Client: The target is a putative acyl carrier protein from Lachnospiraceae: MDREEILEKLIPIIREVMDSQEEIDEETSMQEDLGIDSLDFYNLLGALESAFHIRMPERVLAETETVGDIADAVMKRMEKQG

The starting minibinder is: MSEAERRAKYRRMYEKARRNAGNLRKILARLSGVPAEDIQLEFIDDVEPPEILVSPKSPEAEERLEEILADLMRVR

Consultant: Every structure and binding effect discussed here is computed, not measured.

Client: The first step changes binder leucine 24 to tyrosine. The leucine only grazes target Leu39. What happens?

Consultant: Computed binding goes down sharply. The variant has no reliable placement on the target, so contacts cannot tell us why.

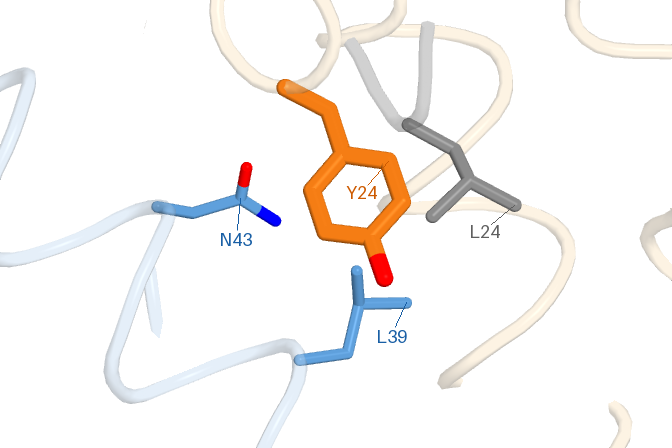
Binder leucine 24 to tyrosine near target Leu39 and Asn43, with the old side chain gray, the new one orange and target residues blue. These views use one predicted model apiece and draw its polar contacts as dashes; only those that persist from model to model count as bonds in the text.

Client: What about isoleucine 27 to lysine? The isoleucine rests against target Tyr42.

Consultant: It scores far below the parent sequence, meaning the best design so far. No convincing complex emerges; a charge probably suits this nonpolar contact poorly.

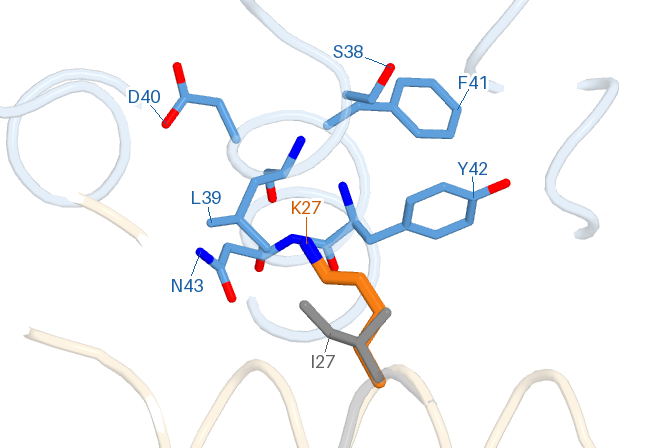
Isoleucine 27 to lysine, overlaid on the parent's pose, with target residues Ser38 through Asn43.

Client: And alanine 17 to leucine, where the alanine just brushes target Leu39?

Consultant: Predicted binding is reduced, and the pose is uncertain. There may be little room for a larger side chain.

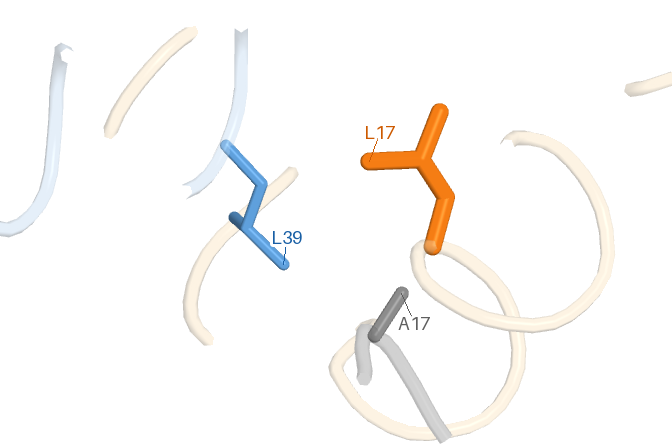
Alanine 17 to leucine beside target Leu39.

Client: Suppose we pair arginine 30 to lysine with leucine 31 to phenylalanine. The arginine forms a salt bridge with target Glu49, and the leucine lies against target Tyr42.

Consultant: The pair scores below the parent sequence, without a dependable pose. Neither substitution can be blamed individually.

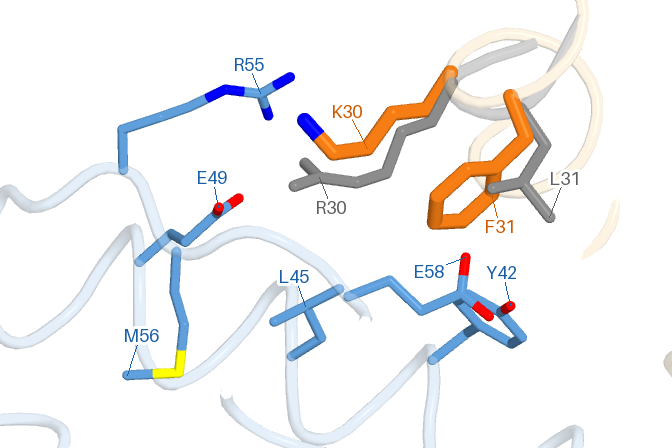
Arginine 30 to lysine and leucine 31 to phenylalanine, overlaid on the parent's pose, near target Tyr42, Leu45 and Glu49.

Client: What if that partner of target Glu49 changes alone, arginine 30 to isoleucine?

Consultant: The design is much less likely to bind, by the model. Its placement is unresolved, but an uncharged side chain cannot keep the salt bridge, which probably matters.

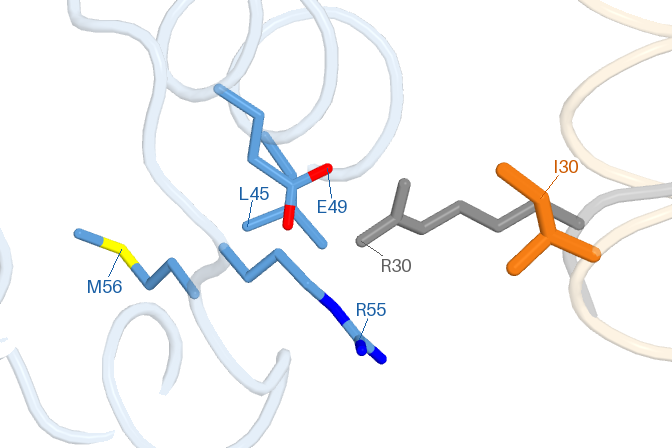
Arginine 30 to isoleucine near target Leu45 and Glu49.

Client: How about methionine 13 to tyrosine with isoleucine 27 to phenylalanine? The originals touch target Asp37 and Tyr42, respectively.

Consultant: Together they are predicted to destabilize the complex, and no trustworthy pose results. Either ring might crowd the interface.

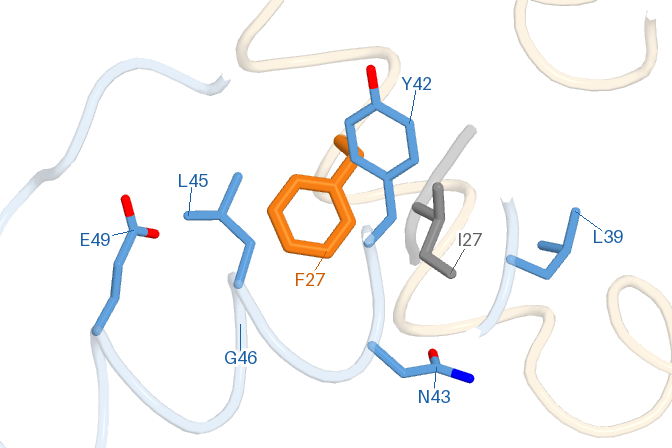
Isoleucine 27 to phenylalanine near target Leu39, Tyr42 and Asn43.

Client: And leucine 31 to tyrosine, at its contact with target Tyr42?

Consultant: Computed binding goes down, leaving the geometry unclear. Leucine may fit better than an aromatic ring, consistent with the earlier pair that put phenylalanine here.

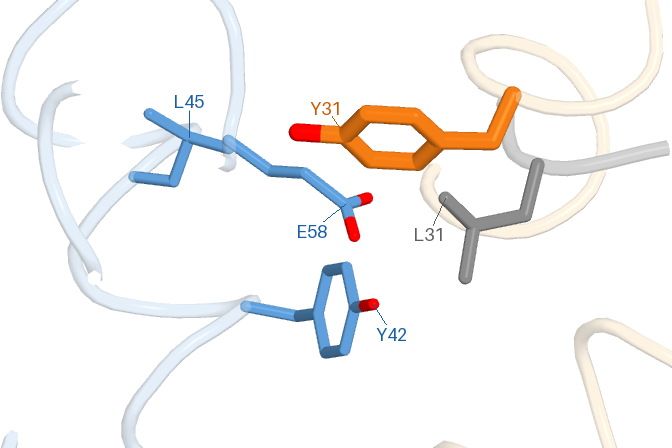
Leucine 31 to tyrosine with target Tyr42, Leu45 and Glu58.

Client: What does arginine 30 to valine do at the salt bridge to target Glu49?

Consultant: It scores below the parent sequence and cannot be placed with confidence. As with isoleucine, the missing positive charge is a likely cause.

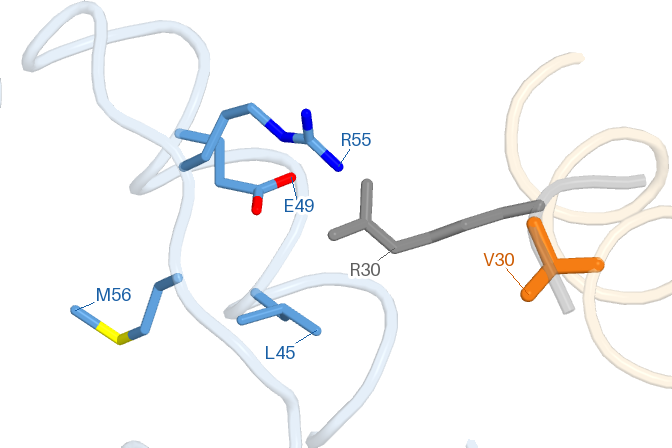
Arginine 30 to valine near target Leu45 and Glu49.

Client: Next is asparagine 23 to serine. The asparagine makes only glancing contact with target Asn43.

Consultant: Predicted binding is greatly improved, and this becomes the parent sequence. Serine also just grazes target Asn43, while binder Met13 gains contact with target Leu39. The smaller polar residue may let the helices settle together.

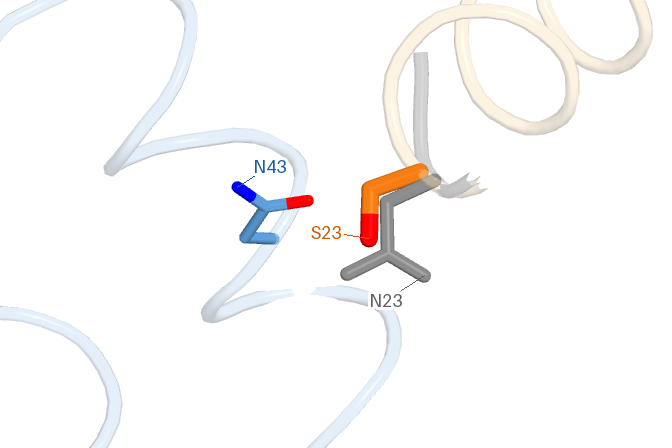
Asparagine 23 to serine beside target Asn43.

Client: Then methionine 13 to isoleucine? The methionine now touches target Asp37 and Leu39.

Consultant: That design is less likely to bind, by the model. Isoleucine keeps target Leu39 but loses Asp37, suggesting that a long, flexible chain spans them best.

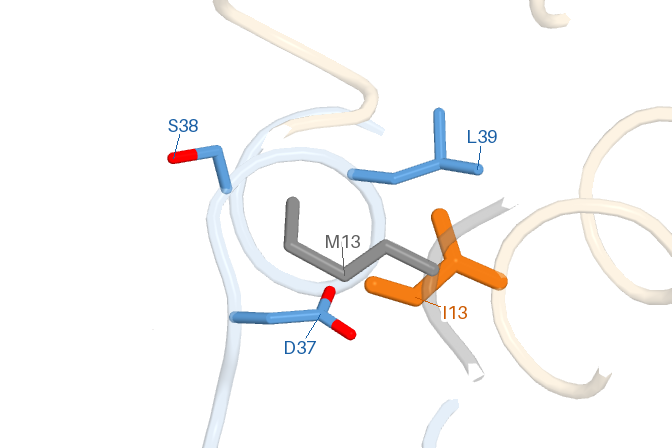
Methionine 13 to isoleucine with target Asp37, Ser38 and Leu39.

Client: What about alanine 21 to proline, in the binder's second helix? The alanine has no lasting target contact.

Consultant: Computed binding goes up, and the substitution is kept. Proline also stays off the target, but binder Ile27 gains contact with target Leu39. A rigid residue near the helix's start may help position it.

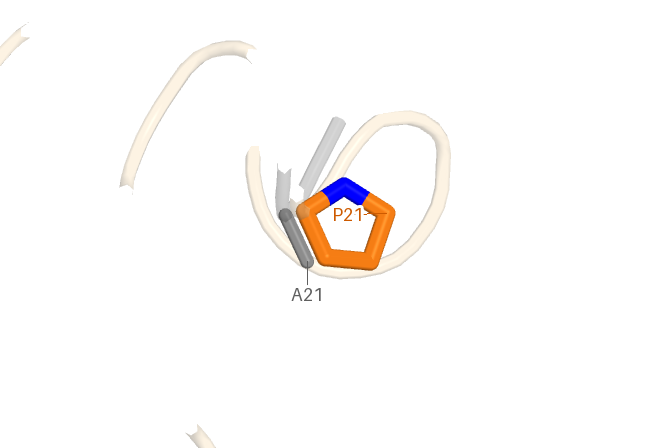
Alanine 21 to proline, with no target residue close enough to show.

Client: And isoleucine 27 to valine, with the isoleucine now against target Leu39 and Tyr42?

Consultant: Predicted binding is greatly reduced. Valine holds only target Tyr42, and binder Met13 also loses target Leu39, although binder Leu72 picks up target Ser38. One carbon fewer apparently loosens the nonpolar cluster.

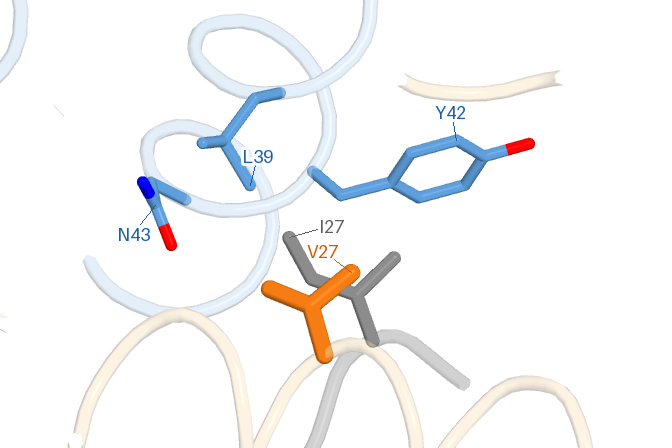
Isoleucine 27 to valine with target Leu39, Tyr42 and Asn43.

Client: This step combines lysine 16 to arginine with glutamine 40 to glutamate. The lysine forms salt bridges with target Asp37 and Asp40; the glutamine, on a binder strand, has no regular target contact.

Consultant: It scores far below the parent sequence. Arginine keeps the bridge to target Asp40 but loses Asp37, instead hydrogen bonding to the backbone of target Val17 and touching target Met18 and Asp19. Binder Met13 and Ile27 both lose target Leu39, and the glutamate finds no steady partner. Arginine may pull the binder out of position, though its effect is not isolated.

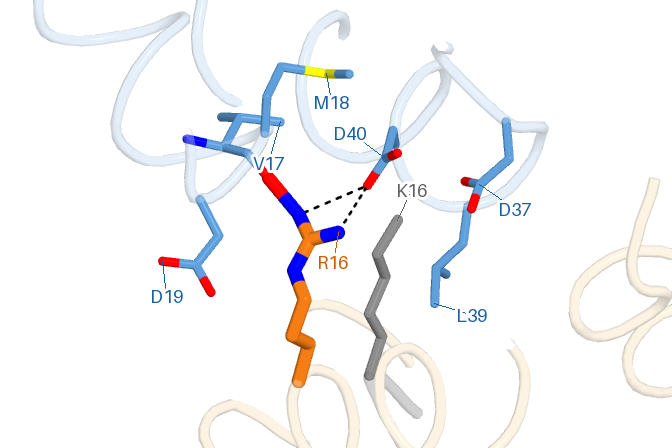
Lysine 16 to arginine near target Val17, Met18, Asp19, Asp37 and Asp40.

Client: How does isoleucine 27 to methionine fare at the contact with target Leu39 and Tyr42?

Consultant: Computed binding goes down steeply. Methionine touches both residues, so the contacts do not explain it. Perhaps isoleucine's stiffer, branched shape matters.

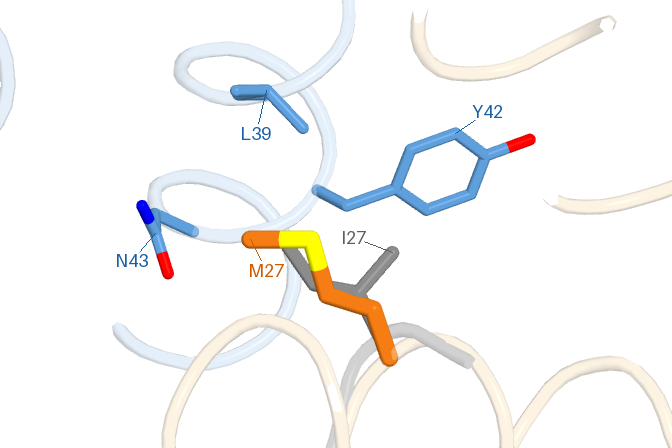
Isoleucine 27 to methionine with target Leu39, Tyr42 and Asn43.

Client: And alanine 17 to lysine, at that faint contact with target Leu39?

Consultant: It is predicted to destabilize the complex severely, and no reliable pose remains. Taken with leucine at this position, that suggests limited space.

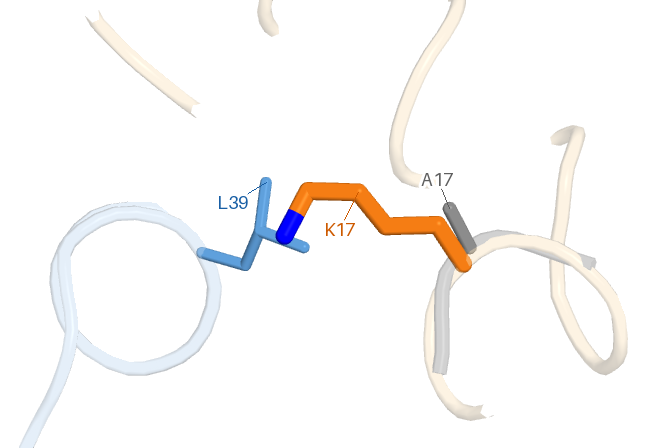
Alanine 17 to lysine, overlaid on the parent's pose, beside target Leu39.

Client: What about isoleucine 44 to glutamate, on the binder's strand, with valine 75 to proline, in its tail? Neither original consistently touches the target.

Consultant: The pair scores above the parent sequence, and both carry forward. Neither new residue makes a steady target contact, so the gain is unexplained and cannot be assigned to either.

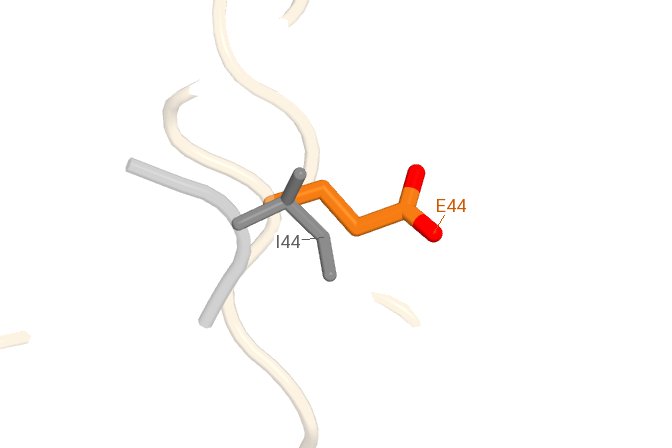
Isoleucine 44 to glutamate, with no target residue close enough to show.

Client: And isoleucine 27 to tryptophan, again starting from contacts with target Leu39 and Tyr42?

Consultant: The variant is far less likely to bind, by the model. Tryptophan touches target Tyr42, Leu45 and Gly46 and hydrogen bonds to that tyrosine's backbone. However, it gives up target Leu39, and binder Arg30 loses its contact with target Leu45. The bulky ring probably disrupts more useful packing than it adds.

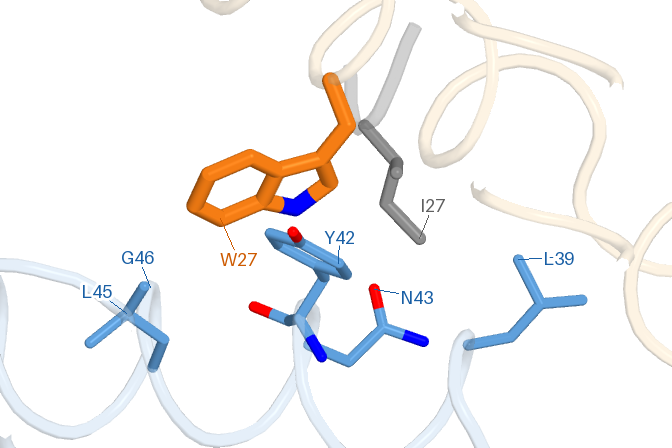
Isoleucine 27 to tryptophan near target Leu39, Tyr42, Leu45 and Gly46.

Client: Which design ranks highest overall?

Consultant: The one combining asparagine 23 to serine, alanine 21 to proline, isoleucine 44 to glutamate and valine 75 to proline. It scores far above the start, with a confidently predicted interface. Its sequence is: MSEAERRAKYRRMYEKARRNPGSLRKILARLSGVPAEDIQLEFEDDVEPPEILVSPKSPEAEERLEEILADLMRPR

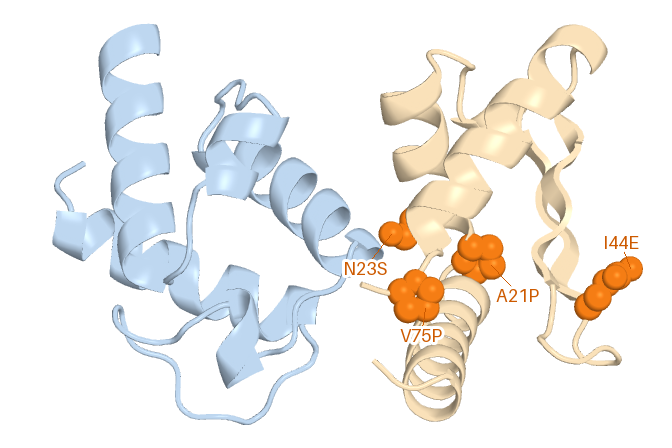
The final complex, with the target pale blue, the binder pale orange and side chains that differ from the start as orange spheres.

Client: So what does this target want from a binder?

Consultant: The predictions favor closely fitted nonpolar side chains around target Leu39 and Tyr42. Binder Ile27 touches both, Met13 and Met73 cover the leucine, and Leu31 and Leu72 cover the tyrosine. Positive charges flank this patch: binder Lys16 pairs with target Asp37 and Asp40, while binder Arg30 pairs with target Glu49 and leans on target Leu45. A small polar residue suits binder position 23, where serine hydrogen bonds to target Asn43 in the final model. Away from the interface, binder Pro21 is favored, as are Glu44 and Pro75 taken together.

The predictions argue against trading the binder's Arg30 for a nonpolar residue, enlarging Ala17, putting tyrosine at 24 or 31, or replacing Met13 with isoleucine. Position 27 looks especially selective, since smaller, more flexible, bulkier and charged replacements all score below isoleucine.